Interviewer: The target is a GNAT family N-acetyltransferase from the Vibrio harveyi group.

Target sequence: MVFDTRKAESDDYEFLFELKKLAEYEPIKAVFGWDENVQRKIHCDEWADDKPTIIQLDGIRIGSYLVQNHSDHLYFGRFFLLPQCQGMGIGSQVLKSVIQLAREKSE

Starting nanobody, numbered sequentially along the chain: QVQLVESGGGLVQAGDSLRLSCAASGRTGGLKIMGWFRQAPGKERERVASINLRTGVKDYADSVKGRFTISRDNAKRTLYLQMNTLKPEDTAVYYCAAIDELLNSYWGQGTQVTVSS

Modelled complex:
Amino acid sequence: MVFDTRKAESDDYEFLFELKKLAEYEPIKAVFGWDENVQRKIHCDEWADDKPTIIQLDGIRIGSYLVQNHSDHLYFGRFFLLPQCQGMGIGSQVLKSVIQLAREKSE
Amino acid sequence: QVQLVESGGGLVQAGDSLRLSCAASGRTGGLKIMGWFRQAPGKERERVASINLRTGVKDYADSVKGRFTISRDNAKRTLYLQMNTLKPEDTAVYYCAAIDELLNSYWGQGTQVTVSS
């Protein structure tokens, strides 16, 4: 499966919130409860801190992830795919590319 | 696997302060949210406070706003709850909880706080 990636832009803000909510709503609700205002505050702060990478399939947004270079490690997180796009090998391809970046950094 | 262990509970008088600690051990680097919950006898467990470990965003139950403060020490992997101006209504078993980036949840065994009038 071939997909494209790009840095998130302002019109991706709401897509990213809804994508995160699809993945996190039930687990967070089950433990901490879901407060929409708190979650939007968190999203706003994450957005201000760093923009994730958008995953696209045939020009359609299907997911996201974040990679950050830190002085002693590579951070990988906020990895989400729409449910209908899971199980297609995309997650494995993203992970392989991140692992390769981590190996290059350790040099 | 993450283990959470609370400490700092005890018997105090109304108006006193206590600081609870929650020591996290194991693979703690993936934790994303931590918080404090409490359960009084015969009542449902309620959220007291939470903190997003990446952004620092905090959230408090209305009943404790202005009196309780959640904080953490990343170096020691310890979550704190500073409880000031304690009331008899604050009497409960206090639990530490966490969710990691894979959305697994973890709970401590709890520590008793008893506030006498």
């Amino acid at each position: 499966m071939v997909f494209d990636t790009r840095k998130a832009e302002s019109d991706d803000y709401e897509f990213l919130f809804e994508l995160k909510k699809l993945a996190e709503y039930e687990p967070i609700k089950a433990v901490f409860g879901w407060d929409e205002n708190v979650q939007r505050k968190i999203h706003c702060d994450e957005w201000a801190d760093d923009k994730p990478t958008i995953i696209q399939l045939d020009g359609i947004r299907i997911g996201s992830y974040l990679v950050q270079n830190h002085s002693d490690h590579l951070y990988f997180g906020r990895f989400f795919l729409l449910p209908q796009c899971q199980g297609m090998g995309i997650g494995s391809q993203v992970l392989k590319s991140v692992i390769q970046l981590a190996r290059e950094k350790s040099e | 696997q993450v283990q959470l262990v609370e400490s700092g509970g005890g018997l105090v008088q109304a108006g006193d302060s206590l600081r609870l600690s929650c020591a996290a051990s194991g693979r703690t680097g993936g934790l994303k949210i931590m918080g404090w919950f409490r359960q009084a006898p015969g009542k449902e467990r309620e959220r007291v406070a939470s903190i997003n470990l990446r952004t620092g965003v905090k959230d408090y139950a209305d009943s404790v706003k202005g009196r309780f403060t959640i904080s953490r020490d990343n170096a020691k992997r310890t979550l704190y709850l500073q409880m000031n101006t304690l009331k008899p209504e604050d009497t409960a078993v206090y639990y530490c909880a966490a969710i990691d980036e894979l959305l697994n949840s973890y709970w401590g065994q709890g520590t008793q706080v008893t506030v006498s009038s």

Designer: Every structure and binding change here is a computational prediction, not an observation.

Interviewer: Is the nanobody's Asp59Leu variant predicted to bind more strongly?

Designer: No, it appears to bind more weakly. Asp59 in CDR2 rests against target Val38, near the like-charged Asp35. Leucine removes that repulsion on paper, but the variant has no reliable pose, so the loss is unexplained.

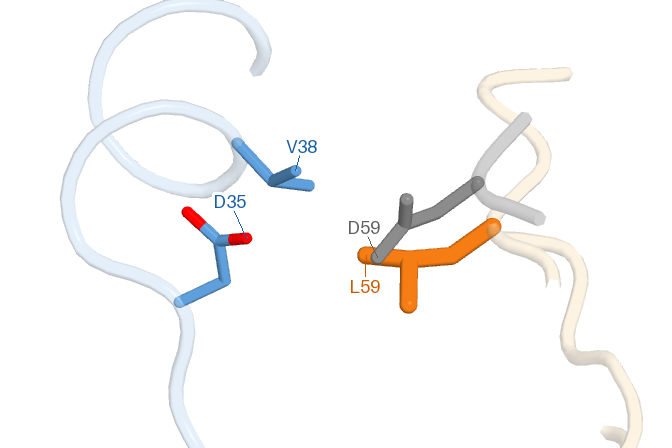
Asp59Leu beside target Asp35 and Val38, with the old side chain gray, the new one orange and target residues blue. In every panel, a dashed line is a polar contact in that particular model; the text follows the consensus of the predictions, so the two can differ.

Interviewer: How does Glu101Trp in CDR3 look for binding?

Designer: Poor; predicted binding deteriorates. Glu101 hydrogen-bonds to Tyr75 on a target strand. The pose becomes uncertain, perhaps because bulky tryptophan cannot replace the carboxylate as an acceptor.

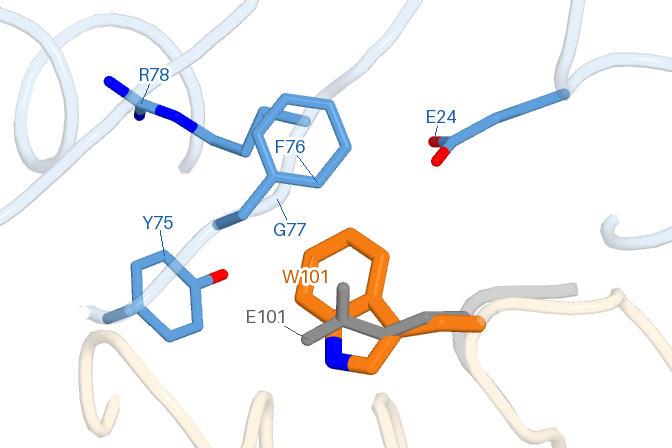
Glu101Trp with target Glu24, Tyr75 and Arg78.

Interviewer: Is the Met34Pro variant a weaker or stronger partner?

Designer: Much weaker, the prediction says, with no dependable pose. Met34 in CDR1 only grazes target Phe32, so I suspect proline disturbs the nanobody's own backbone.

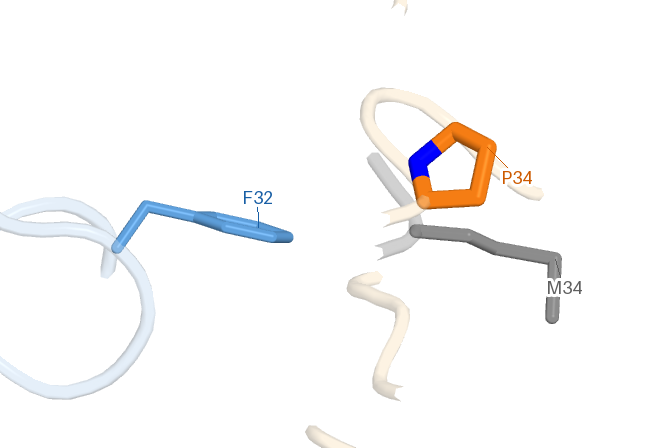
Met34Pro near target Phe32.

Interviewer: Would Leu103Val hurt the binder's grip?

Designer: Yes, it is expected to weaken binding. Leu103 in CDR3 lies against Glu24 and Pro27 on a target helix. The shorter valine may not reach them, though its placement is uncertain.

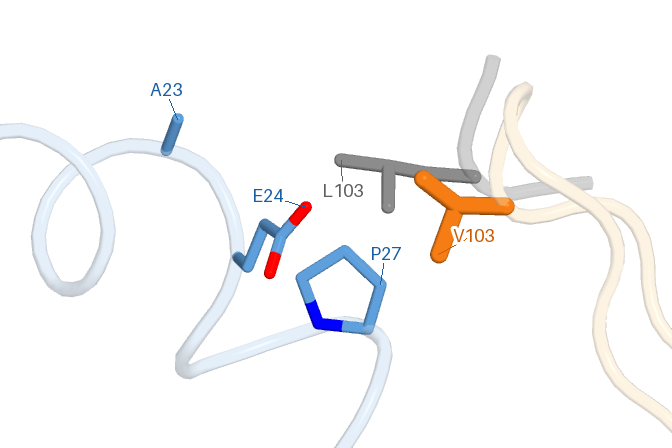
Leu103Val with target Ala23, Glu24 and Pro27.

Interviewer: Evaluate Ala98Gln with Leu103Gly, both in CDR3, against the incumbent, still the starting design.

Designer: The pair probably underperforms it badly, and no clear pose emerges. Glycine removes the side chain that meets target Glu24 and Pro27, while glutamine enlarges a residue that just brushes target Phe32. Either could contribute.

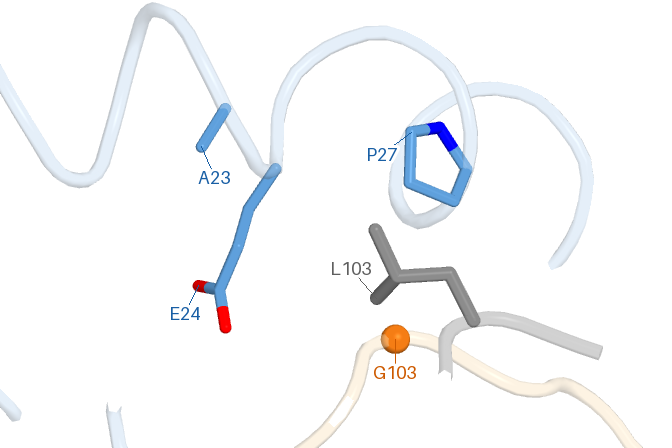
Leu103Gly with target Ala23, Glu24 and Pro27.

Interviewer: Is Met34Leu with Arg54Glu predicted to bind more strongly?

Designer: No, it appears to bind far more weakly, without a trustworthy pose. Arg54 in CDR2 forms a salt bridge with target Asp49 but also sits near target Arg78. Reversing its charge may trade that bridge for repulsion, although the Met34 edit could matter too.

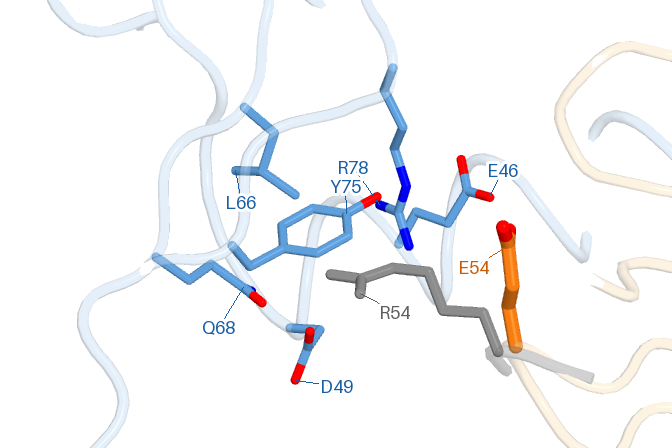
Arg54Glu with target Glu46, Asp49, Tyr75 and Arg78.

Interviewer: How does Ile33Arg with Ile99Ala look?

Designer: Very poor; modelled binding falls sharply. Ile33 in CDR1 and Ile99 in CDR3 both contact target Ile28 and Phe32, and Ile99 also reaches Val31. The new pose is unresolved, but adding charge while removing nonpolar bulk plausibly spoils the fit to this hydrophobic patch.

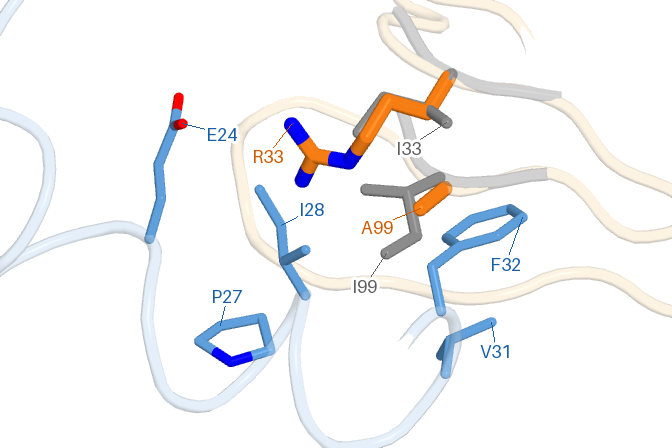
Ile33Arg and Ile99Ala laid onto the earlier design's pose, with target Ile28, Val31 and Phe32.

Interviewer: Is the Ser105Leu variant a weaker or stronger partner?

Designer: Weaker, by prediction. Ser105 in CDR3 makes only glancing contact with target Val31. Leucine might seem a natural neighbor for valine, but the pose is uncertain and the contacts offer no explanation.

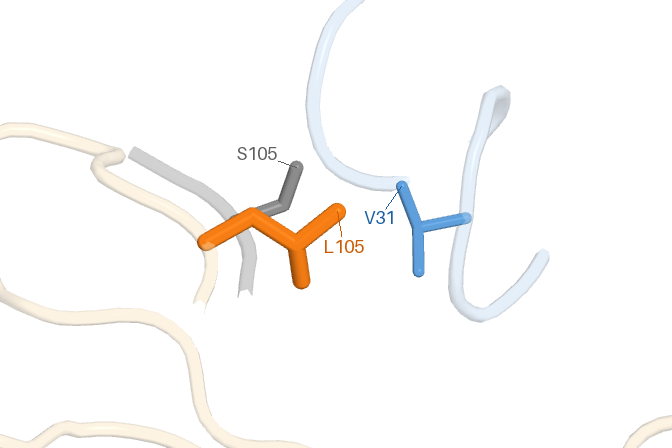
Ser105Leu near target Val31.

Interviewer: Would Asn52Tyr in CDR2 hurt the grip?

Designer: No, it is predicted to improve it greatly. Asn52 rests against Ile42 on a target helix. Tyrosine keeps that contact and adds a hydrogen bond to target Gln39, so it probably suits this spot by offering both a broad ring and a polar tip. This variant becomes the incumbent.

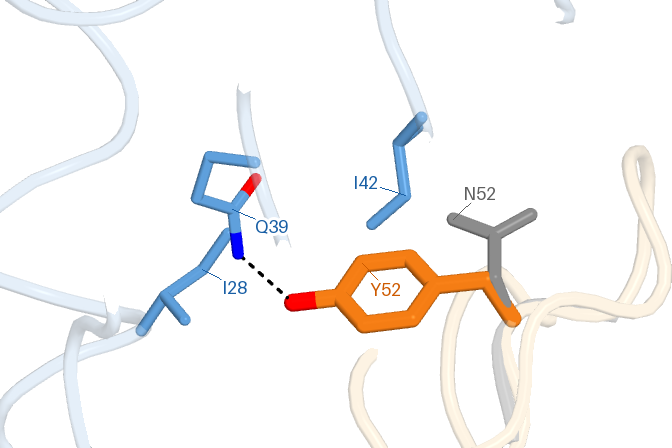
Asn52Tyr with target Ile28, Gln39 and Ile42.

Interviewer: Evaluate Tyr52Pro with Asp59Leu against that incumbent.

Designer: It probably underperforms by a wide margin, with no settled pose. Proline cannot supply tyrosine's hydrogen bond to target Gln39. But Asp59Leu, beside target Val38, is unfavorable alone in the starting design, so proline cannot take all the blame.

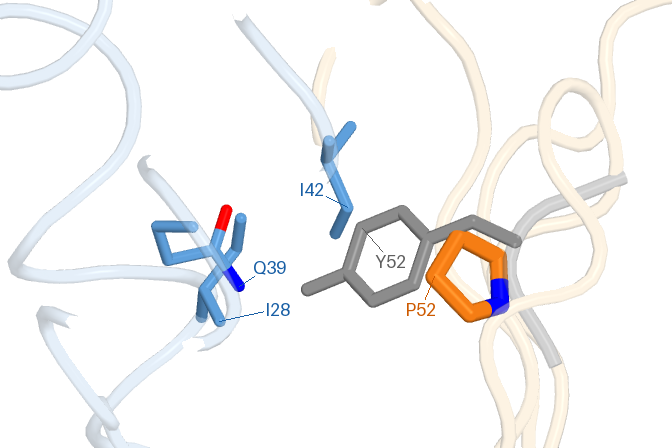
Tyr52Pro with target Ile28, Gln39 and Ile42.

Interviewer: Is the Ile99Leu variant predicted to bind more strongly?

Designer: No, it appears comparable. Leucine keeps the contacts with target Ile28 and Phe32 and loses the one with Val31. Similar nonpolar bulk seems to suffice, and the incumbent retains Ile99.

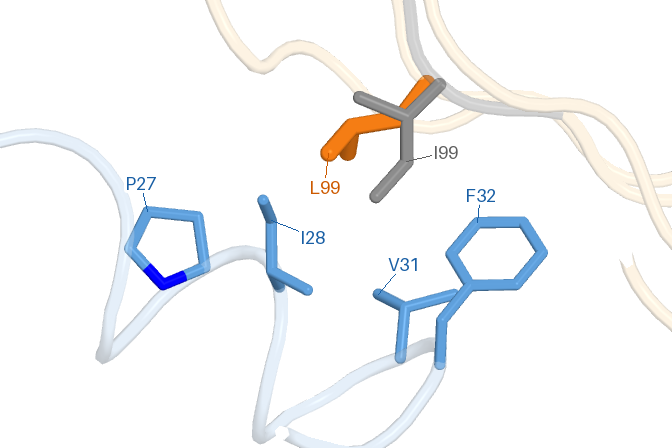
Ile99Leu with target Ile28, Val31 and Phe32.

Interviewer: How does Ala98Ile look?

Designer: Unremarkable, with predicted binding about unchanged. Both residues merely skim target Phe32, so the extra bulk apparently adds no useful contact. Ala98 stays.

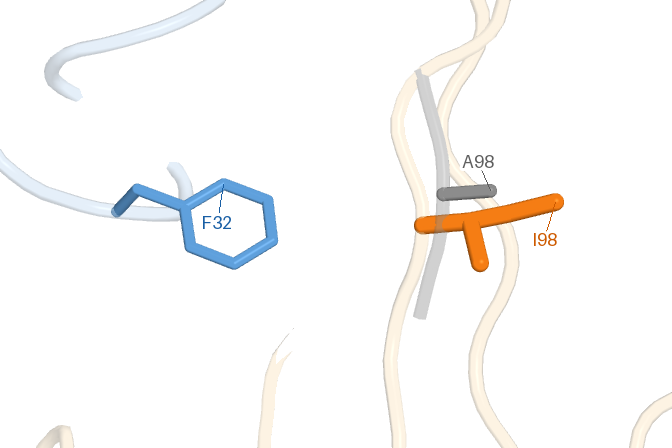
Ala98Ile near target Phe32.

Interviewer: Is the Lys32Leu variant, edited in CDR1, a weaker or stronger partner?

Designer: Stronger, in the model. The nanobody's Lys32 forms a salt bridge with target Glu24, whereas leucine only brushes Glu24 and Arg78. The bridge from Arg54 to target Asp49 disappears too, so the contacts don't explain the gain. Exposed salt bridges can be worth little once the cost of shedding water is paid. The edit joins Tyr52 in the incumbent.

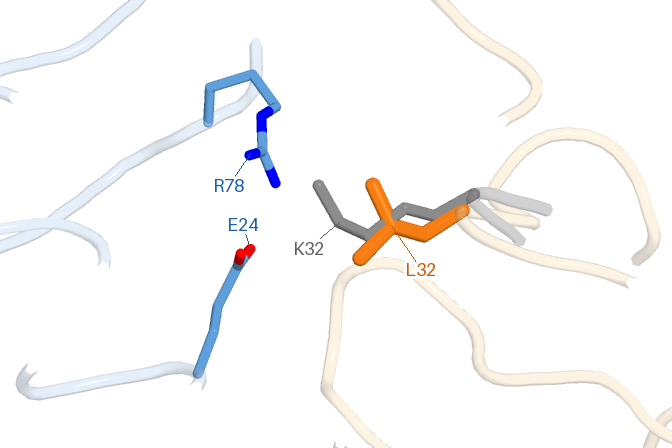
Lys32Leu with target Glu24 and Arg78.

Interviewer: Would Ile33Val with Leu103Tyr hurt the grip?

Designer: No, the pair is predicted to improve it. Tyr103 still lies against target Glu24 and Pro27 and adds a hydrogen bond to Glu24. Val33 keeps its contact with target Phe32, though both it and Ile99 lose their hold on target Ile28. The new hydrogen bond is a plausible cause, but neither edit is isolated. Both carry forward.

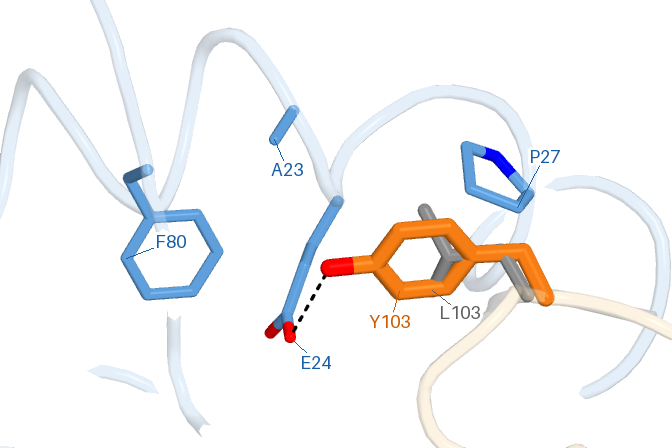
Leu103Tyr with target Glu24, Pro27 and Phe80.

Interviewer: Evaluate Leu32Phe with Gly35Arg, both in CDR1, against this incumbent.

Designer: It probably underperforms severely, and the model cannot place it reliably. Leu32 lightly contacts target Glu24, Ile28 and Arg78, while Gly35 sits at the edge of target Phe32. Both edits add bulk, so crowding is possible, as is a penalty for burying arginine's charge.

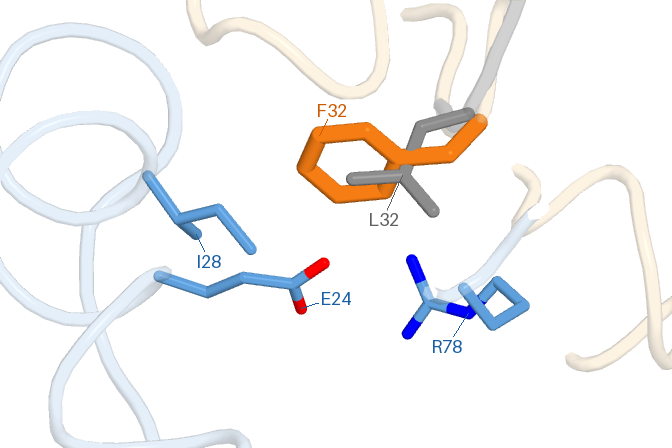
Leu32Phe laid onto the earlier design's pose, with target Glu24, Ile28 and Arg78.

Interviewer: Is Gly35Glu with Tyr52Phe predicted to bind more strongly?

Designer: No, it appears much weaker, and its pose is doubtful. Phenylalanine keeps the ring but lacks the hydroxyl for bonding to target Gln39. Glutamate puts bulk and charge near target Phe32. This variant cannot separate those effects.

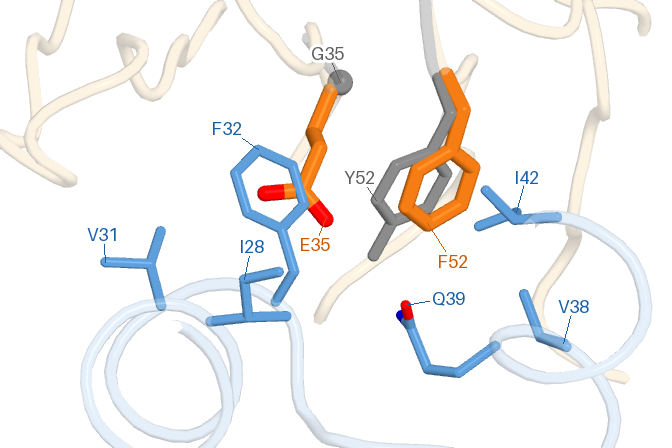
Tyr52Phe and Gly35Glu laid onto the earlier design's pose, with target Phe32, Gln39 and Ile42.

Interviewer: How does Tyr52Leu with Ile99Val look?

Designer: Very poor; computed binding drops steeply and no convincing pose remains. Leucine cannot hydrogen-bond to target Gln39, and valine offers less surface to target Val31 and Phe32. Weakening both regions at once may be too much.

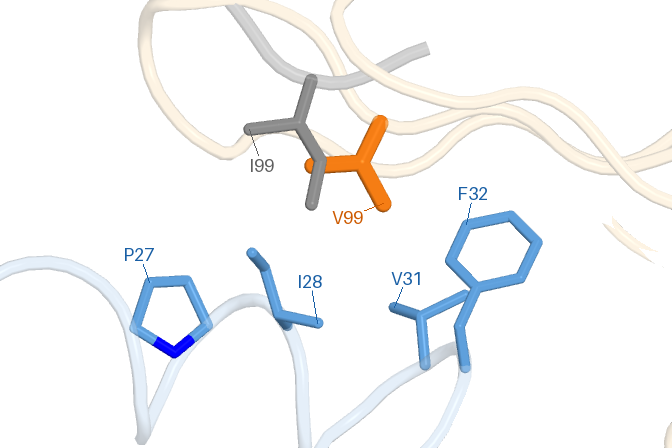
Ile99Val with target Ile28, Val31 and Phe32.

Interviewer: Is the Ser50Asp variant a weaker or stronger partner?

Designer: Apparently neither, by prediction. Aspartate at this CDR2 position rests against target Phe32 as serine does, while framework Arg47 loses its hydrogen bond to that residue's backbone. The swap seems tolerated without benefit, so Ser50 stays.

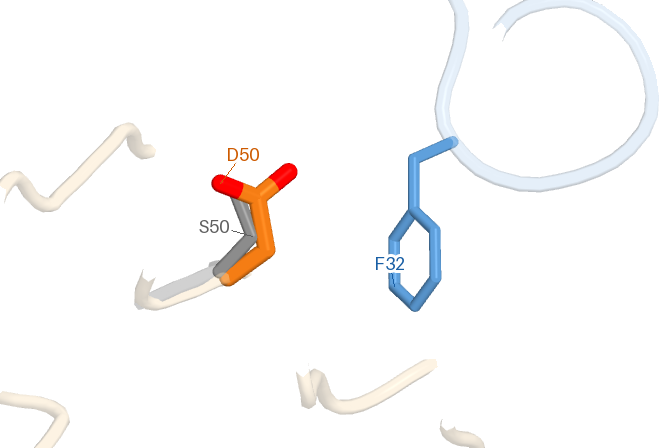
Ser50Asp beside target Phe32.

Interviewer: Would Gly35Val with Tyr52Lys hurt the grip?

Designer: Yes, it is expected to weaken binding greatly. The nanobody adopts a different pose, in which Val35 meets target Val31 and Lys52 finds no steady partner. Tyrosine's contacts with target Gln39 and Ile42 are gone, but either edit could drive the shift.

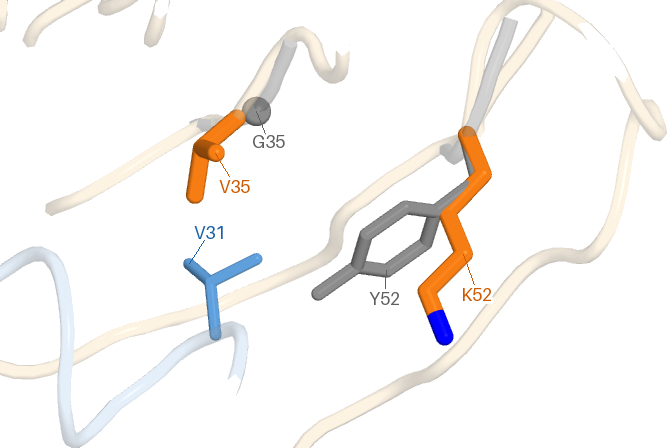
Tyr52Lys and Gly35Val with target Val31, the old binder laid onto the new pose.

Interviewer: Which design comes out best overall?

Designer: The incumbent carrying Lys32Leu, Ile33Val, Asn52Tyr and Leu103Tyr. It is predicted to bind far better than the start, with a confidently modelled interface.

Final sequence: QVQLVESGGGLVQAGDSLRLSCAASGRTGGLLVMGWFRQAPGKERERVASIYLRTGVKDYADSVKGRFTISRDNAKRTLYLQMNTLKPEDTAVYYCAAIDELYNSYWGQGTQVTVSS

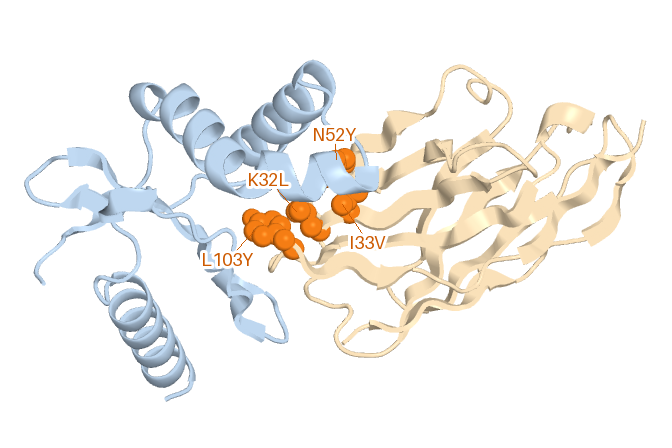
The whole final complex, with the target pale blue, the binder pale orange and side chains that differ from the start as orange spheres.

Interviewer: What does this target want from a binder?

Designer: The predictions favor nonpolar cover over target Val31 and Phe32, supplied by the nanobody's Val33 and Ile99 with framework Phe37, Trp107 and the side chain of Arg47. Leucine also appears acceptable at 99.

Around that patch, they favor side chains that combine surface contact with a hydrogen bond. Tyr52, the clearest single gain, engages target Gln39 and Ile42, while Tyr103, introduced together with Val33, engages target Glu24 and Pro27. They also favor keeping Glu101 for target Tyr75 and Asp59 beside target Val38, and prefer leucine to lysine at binder position 32, despite the lost salt bridges.

They argue against shortening residue 103, or placing proline at 34, leucine at 59 or 105, or tryptophan at 101. Replacing Gly35 or Tyr52, shrinking Ile99, making residue 33 charged and reversing Arg54's charge all look risky too, though that evidence comes only from paired edits.